# Editing a minibinder against ribosomal protein uS8

The target, small ribosomal subunit protein uS8 from Candidatus Wolfebacteria: MSYIQLLTKIKNASALHKETVRFPYSKLNEAVLTVLSTSEFIDSFEKKGKNPKKFFDIQLKYKNGQPAIQDVKFVSTPSRRLYVKKDEIRPIRQGYGTSVVSTSQGIMTGKESRTKKIGGQILFNIW

The starting design, a 68-residue minibinder: DEELLDRVLWYYMNHVSPPSYKEIKRAIEKYLREMGLSPEEIEELLHEFFKFVFEDMPEEEFERFRRQ

Structure prediction before any mutation:
Amino acid sequence: MSYIQLLTKIKNASALHKETVRFPYSKLNEAVLTVLSTSEFIDSFEKKGKNPKKFFDIQLKYKNGQPAIQDVKFVSTPSRRLYVKKDEIRPIRQGYGTSVVSTSQGIMTGKESRTKKIGGQILFNIW
Amino acid sequence: DEELLDRVLWYYMNHVSPPSYKEIKRAIEKYLREMGLSPEEIEELLHEFFKFVFEDMPEEEFERFRRQ
Repeated sequence: MSYIQLLTKIKNASALHKETVRFPYSKLNEAVLTVLSTSEFIDSFEKKGKNPKKFFDIQLKYKNGQPAIQDVKFVSTPSRRLYVKKDEIRPIRQGYGTSVVSTSQGIMTGKESRTKKIGGQILFNIW
Repeated sequence: DEELLDRVLWYYMNHVSPPSYKEIKRAIEKYLREMGLSPEEIEELLHEFFKFVFEDMPEEEFERFRRQ
């Protein structure tokens, strides 16, 4: 199960004002969820179950009765990877968005990638 | 096919505003047709797409949405 499927599920469930989402485990998706949680796009998540049926229980976040996630735009495609230098990673429009970047040191925000001076693949922007 | 679903979800999330059921279906059909999929492959992937994207919507709400 890909991060594209994960983000699609979370955004749709948030639009329906659901409290929780369950999604299959993967190491990549755990790293993505960690960034979403620390960036306050979701409230929290918890890994449950045992192999081969590990999964996440994800607590969705709302601000003033509205989803914390306004939108998600994918940058990398499933068949093409887009790599950028560390100094080309920028905030998205309106100054409130977050880039989520895959680097050799893990999944992090674009801000963290710039601070650590590490290039990487931008997976998606979220605001 | 998981790769094809990911491509459709990528397109949906990036390019499809929240339009009517028919507009979503038409846009996805066009995208898949341009990728070279057969009518049968398109029908199967559309089923998988709608099942995935609208899984969490209550059945009555989805039926109302589909009739629009």

The site covered a target helix bearing Gln5, Thr8, Lys9, Asn12 and Leu16, plus a strand and loop from Val72 to Ser79. The binder met it with its first helix, its third helix and the loop that follows. All structures and binding effects here are computed estimates, and none was measured.

## Step 1: Leu5Met + Met57Ala

Leu5Met + Met57Ala weakened the modelled interaction relative to the starting design. The binder's Met57 had rested against target Leu16, which the short alanine only grazed, while Met5 lost leucine's faint touch on target Gln5. Reduced nonpolar contact may explain the result.

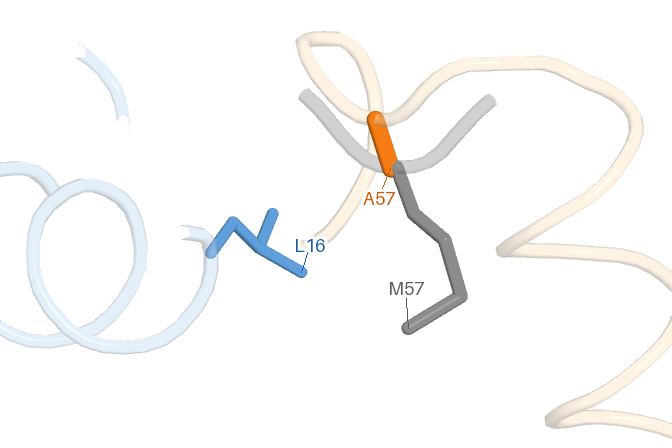
Met57Ala beside target Leu16, with the old side chain gray, the new one orange and target residues blue. Throughout, dashed lines are the polar contacts of just the one model drawn; the text counts only contacts that most of the models share.

## Step 2: Leu9Val + Asp56Asn

Leu9Val + Asp56Asn was predicted to impair binding severely. No reliable pose emerged, so the cause is uncertain. Valine shortened a side chain that had leaned on target Gln5, and asparagine removed a negative charge beside target Lys18.

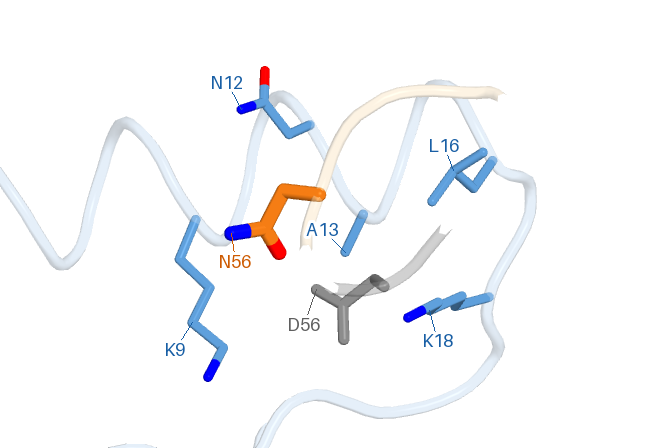
Asp56Asn with target Lys9, Asn12, Ala13, Leu16 and Lys18.

## Step 3: Leu5Met + Asn14Glu + Phe52Leu + Met57Gln

With these four replacements, the modelled interaction became far weaker and the binder's placement uncertain. Its Phe52 had covered target Gln5, Thr8 and Lys9, and its Asn14 had hydrogen-bonded to the backbone of target Phe74. Leucine offers less surface and glutamate's side chain cannot normally donate a hydrogen bond, but neither can be singled out.

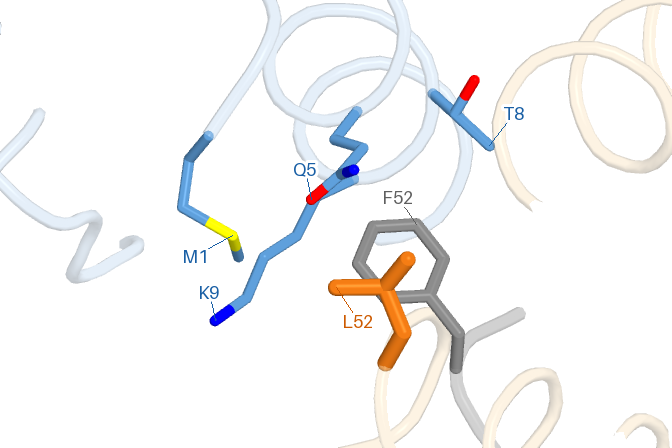
Phe52Leu with target Met1, Gln5, Thr8 and Lys9.

## Step 4: Phe52Ile + Met57Phe

Predicted binding fell sharply with Phe52Ile + Met57Phe. The binder's Phe57 still lay against target Leu16, but Ile52 kept only target Gln5, losing Thr8 and Lys9. This suggests that a compact, branched side chain cannot span the surface the ring covered.

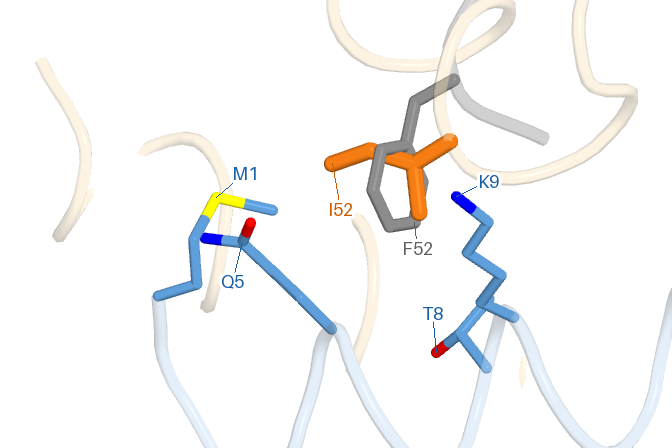
Phe52Ile with target Met1, Gln5, Thr8 and Lys9.

## Step 5: Glu2Phe + Asp6Asn + Val53Phe + Asp56Asn

This combination greatly weakened the modelled interaction and left no trustworthy pose. The binder's Glu2 and Asp6 had both hydrogen-bonded to target Gln5, and Asp6 to Ser2 as well. Phenylalanine's side chain cannot make such bonds, though added bulk at binder position 53 or the lost charges could also have mattered.

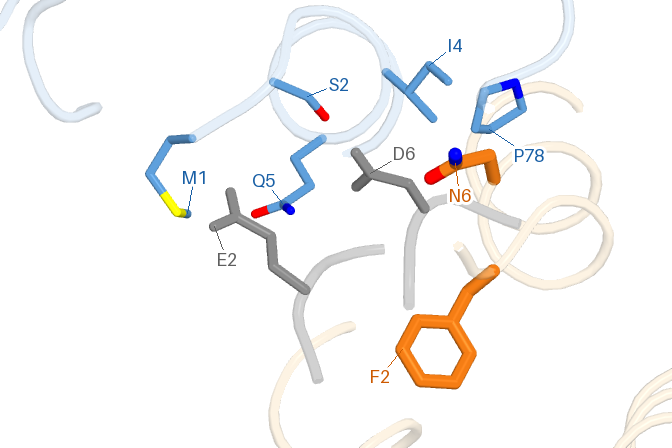
Asp6Asn + Glu2Phe, laid onto the earlier design's pose, with target Ser2, Gln5 and Pro78.

## Step 6: Asp6Glu + Val8Ala

Asp6Glu + Val8Ala was predicted to impair binding. The binder's longer Glu6 preserved the hydrogen bonds to target Ser2 and Gln5, but rested on Gln5 instead of Pro78. Neither residue at binder position 8 made steady target contact, so the shifted packing is only a possible explanation.

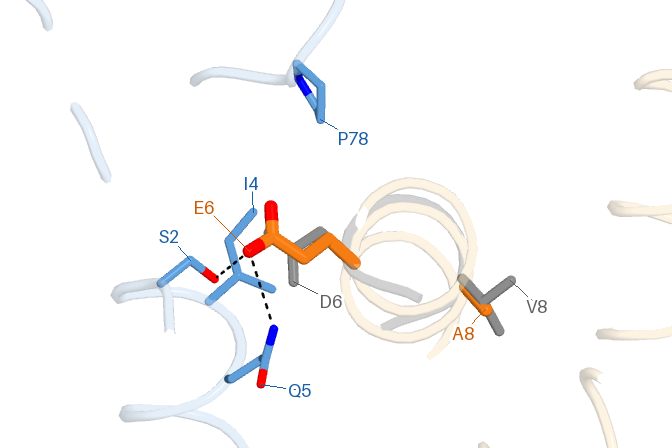
Asp6Glu + Val8Ala with target Ser2, Ile4, Gln5 and Pro78.

## Step 7: Leu9Ala + Trp10Tyr

The modelled interaction got much weaker with Leu9Ala + Trp10Tyr. The binder's Trp10 had lain across target Phe74, Thr77 and Pro78, hydrogen-bonding to the Ser76 backbone. Tyrosine gave up Pro78 and Ser76, touched Ile4, and bonded to Arg80 and the Phe74 backbone.

Binder Ala9 met target Thr8 instead of Gln5, and binder Val53 lost its backbone bond to target Asn12. The smaller side chains apparently rearranged the interface, and the new hydrogen bonds did not compensate.

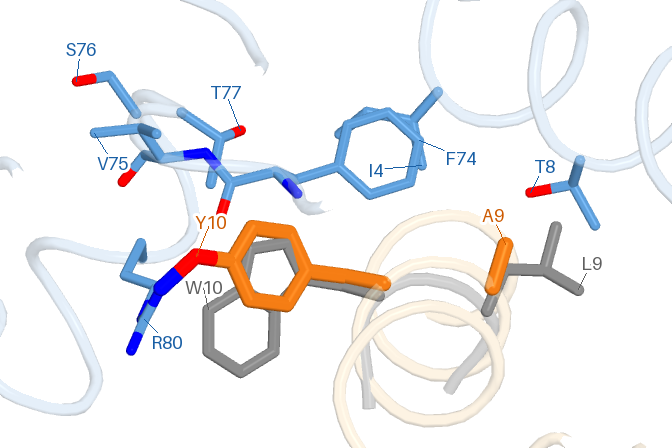
Trp10Tyr + Leu9Ala with target Ile4, Thr8, Phe74, Ser76, Thr77 and Arg80.

## Step 8: Arg7Glu + Phe52Glu + Met57Phe + Gln68Arg

These replacements were predicted to impair binding heavily, and the binder could not be placed with confidence. Glu52 substituted a charge for the ring that had lain along the target helix. Burying a carboxylate is generally costly, but the other replacements obscure its share.

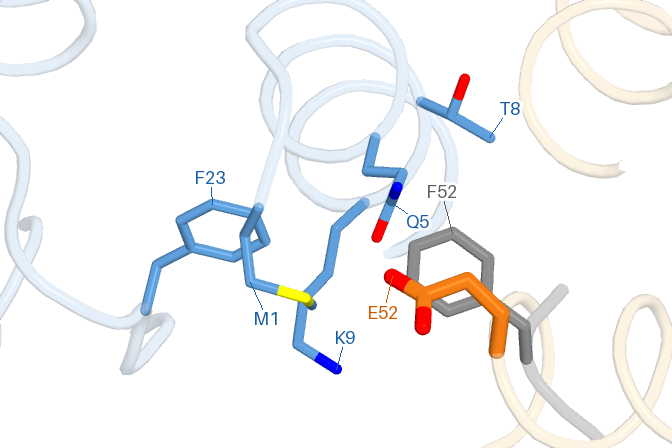
Phe52Glu with target Met1, Gln5, Thr8, Lys9 and Phe23.

## Step 9: Glu2Asn + Asn14Glu + Val53His + Asp56Trp

A far weaker modelled interaction followed this set, with no dependable pose. It altered the binder's hydrogen-bond partners for target Gln5 and Phe74, and put larger side chains where it had met target Asn12 and Lys18. Lost bonds and crowding are both plausible causes.

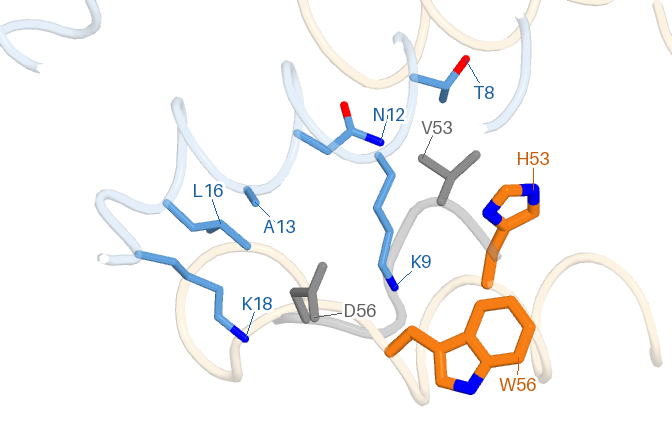
Asp56Trp + Val53His, laid onto the earlier design's pose, with target Asn12, Leu16 and Lys18.

## Step 10: Arg7Glu + Lys30Arg

Arg7Glu + Lys30Arg lowered predicted binding. The binder's Arg7 had packed against target Pro78, whereas glutamate hydrogen-bonded to Ser79. Binder position 30 stayed off the target, so the new, probably exposed bond may have been worth less than the lost packing.

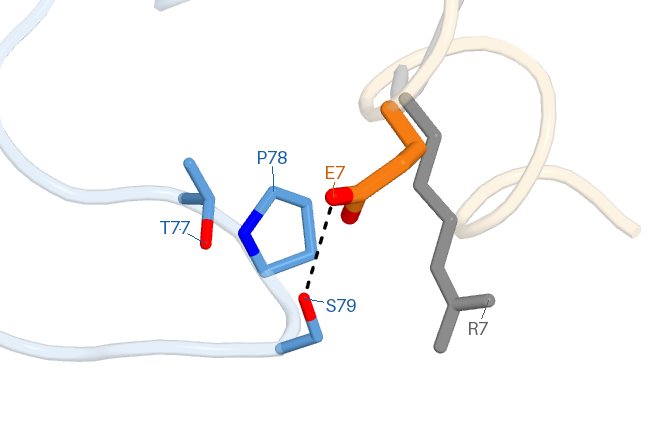
Arg7Glu with target Thr77, Pro78 and Ser79.

## Step 11: Phe52Leu + Glu55Lys

Phe52Leu + Glu55Lys made the modelled interaction much weaker, leaving the pose unresolved. The binder's Glu55 had formed a salt bridge with target Lys9, which its Phe52 also touched. Reversing the charge while removing the ring probably undermined both ways of holding that lysine.

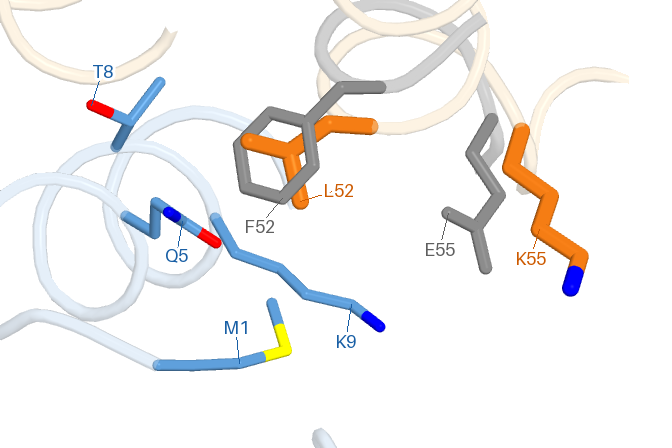
Phe52Leu + Glu55Lys with target Met1, Gln5, Thr8 and Lys9.

## Step 12: Glu2Asp + Leu5Ile + Asp6Pro + Arg7His

Predicted binding dropped steeply with these replacements in the binder's first helix, and no convincing pose remained. Proline cannot reproduce Asp6's hydrogen bonds to target Ser2 and Gln5, and it tends to disrupt helices. That makes it a likely, though untested, cause.

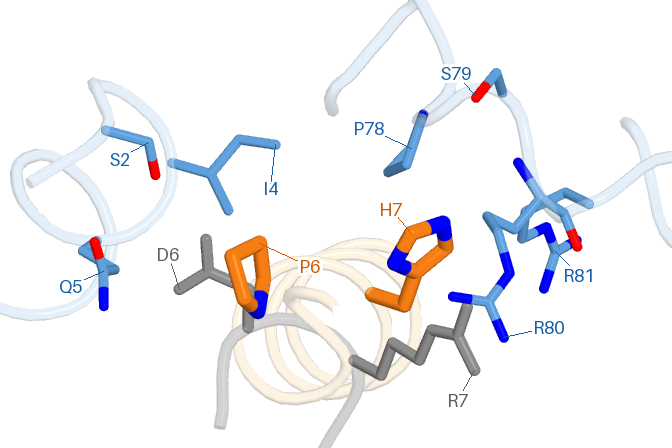
Arg7His + Asp6Pro with target Ser2, Gln5, Pro78 and Ser79.

## Step 13: Leu5Phe + Glu48Arg

Leu5Phe + Glu48Arg strengthened the modelled interaction, and this variant replaced the starting design as the best design so far. Where the binder's Leu5 had only brushed target Gln5, Phe5 settled against it, plausibly because a flat ring suits glutamine's flat amide. Binder Arg48 also reached Gln5 lightly, so the credit cannot be divided.

Binder Met13 gained contact with target Val72, but that had also happened in steps 1, 4 and 6 without a net benefit.

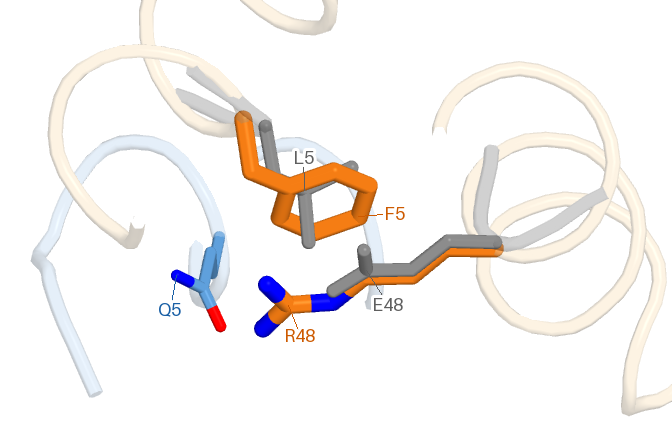
Leu5Phe + Glu48Arg beside target Gln5.

## Step 14: Glu3Asp + Arg48Leu + Phe52His + Glu55Lys

Against the new best design so far, this set was predicted to impair binding greatly. The binder's His52 touched target Gln5 and bonded to its backbone, but lost Thr8 and Lys9. Binder Lys55 put a positive charge beside target Lys9, probably turning attraction into repulsion. Binder Asp3 and Leu48 also shed faint contacts.

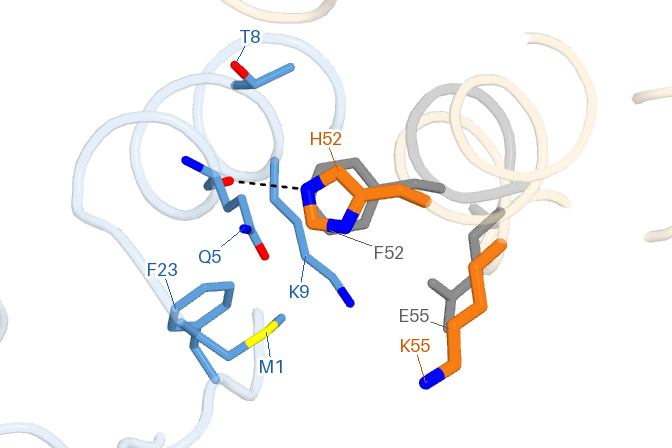
Phe52His + Glu55Lys with target Met1, Gln5, Thr8, Lys9 and Phe23.

## Step 15: Pro19Gly + Tyr31Phe + Glu43Arg + Glu55Asp

These four replacements were predicted to improve binding and joined those of step 13 in the best design so far. The binder's shorter Asp55 kept the salt bridge to target Lys9, and its Phe52 gained contact with target Phe23. The other three positions made no steady target contact. A subtle repositioning is possible, but the contacts do not reveal which replacement helped.

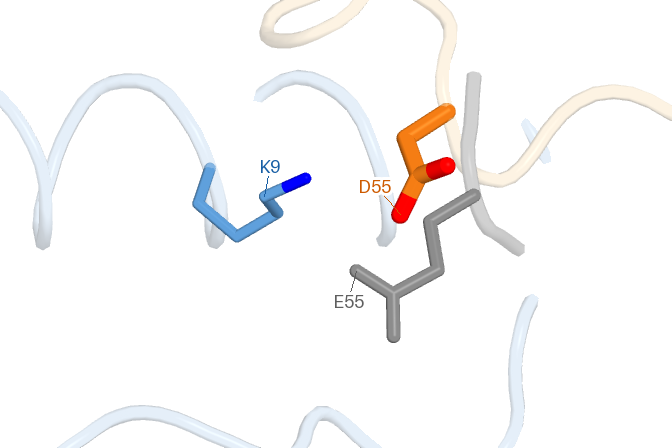
Glu55Asp beside target Lys9.

## Step 16: Glu2Tyr + Phe5Asn + Phe52Leu + Met57Ala

The modelled interaction weakened dramatically with this combination. The binder's Tyr2 lost the hydrogen bond to target Gln5, while its Asn5 and Ala57 no longer held target Gln5 and Leu16. Binder Leu52 kept Gln5 and a backbone bond to Lys9, but stopped packing against target Met1, Thr8, Lys9 and Phe23. The losses probably added up.

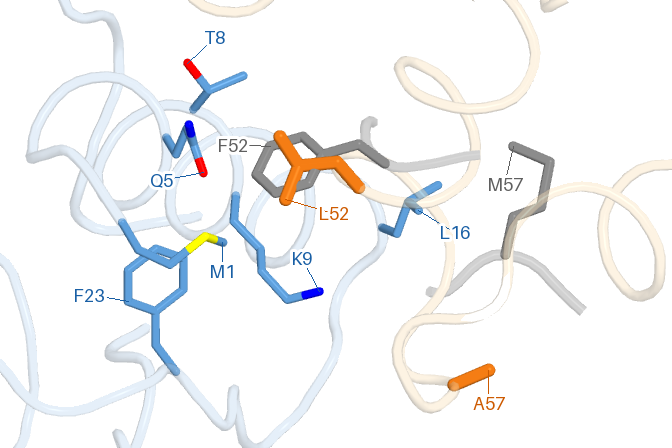
Phe52Leu + Met57Ala with target Met1, Gln5, Thr8, Lys9, Leu16 and Phe23.

## Step 17: Leu4Lys + Phe5Arg + Val53Thr + Asp56Met

This set was predicted to impair binding badly and gave no credible pose. It removed the binder's ring on target Gln5 and its acid beside target Lys18. Adding positive charges near a lysine-rich site may also have hurt, though the cause remains unclear.

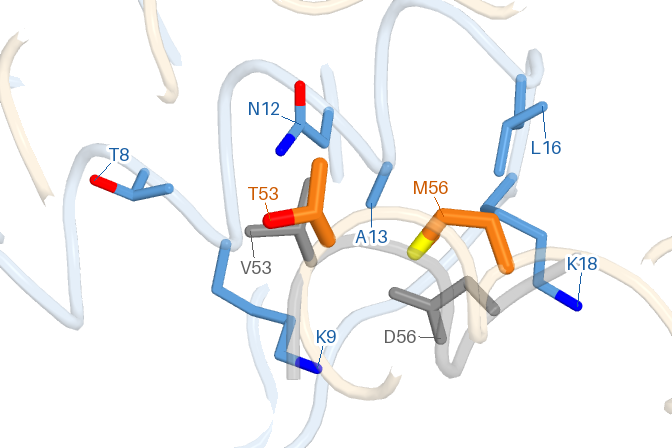
Asp56Met + Val53Thr, laid onto the earlier design's pose, with target Asn12, Leu16 and Lys18.

## The final design

The best design overall came from step 15 and carried Leu5Phe + Pro19Gly + Tyr31Phe + Glu43Arg + Glu48Arg + Glu55Asp. Its modelled interaction was far stronger than the starting design's, and its interface was confidently predicted.

Its sequence: DEELFDRVLWYYMNHVSPGSYKEIKRAIEKFLREMGLSPEEIRELLHRFFKFVFDDMPEEEFERFRRQ

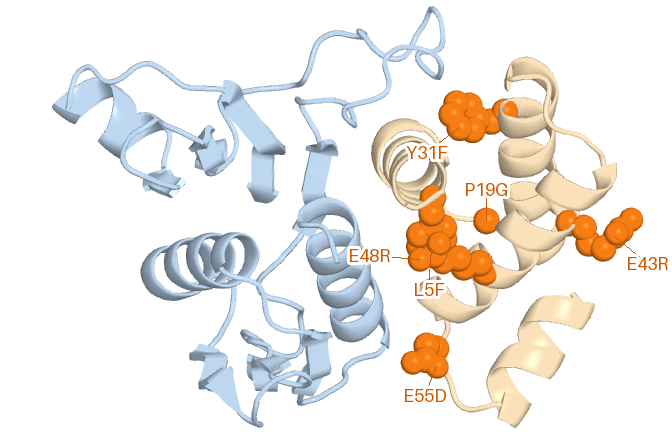
The whole final complex, with the target pale blue, the binder pale orange and side chains that differ from the start as orange spheres.

## What this target wants

Along the target helix, the predictions favored phenylalanine at binder position 52, covering target Met1, Gln5, Thr8, Lys9 and Phe23. They also favored surrounding target Gln5 with packing from binder Phe5 and Leu9 and hydrogen bonds from binder Glu2 and Asp6.

At the target's strand and loop, the favored binder kept broad Trp10 across Phe74, Thr77 and Pro78, with Arg7 also on Pro78. Its flexible Met13 bridged target helix and strand, and its Asn14 bonded to the target's Phe74 backbone. In the binder's loop, the predictions favored an acid at 55 for target Lys9, aspartate at 56 beside target Lys18, and methionine at 57 on target Leu16.

They argued against smaller or polar side chains at binder position 52, lysine at 55, proline at 6, and trading packing for new hydrogen bonds. Every step combined replacements, so each of these preferences remains an inference.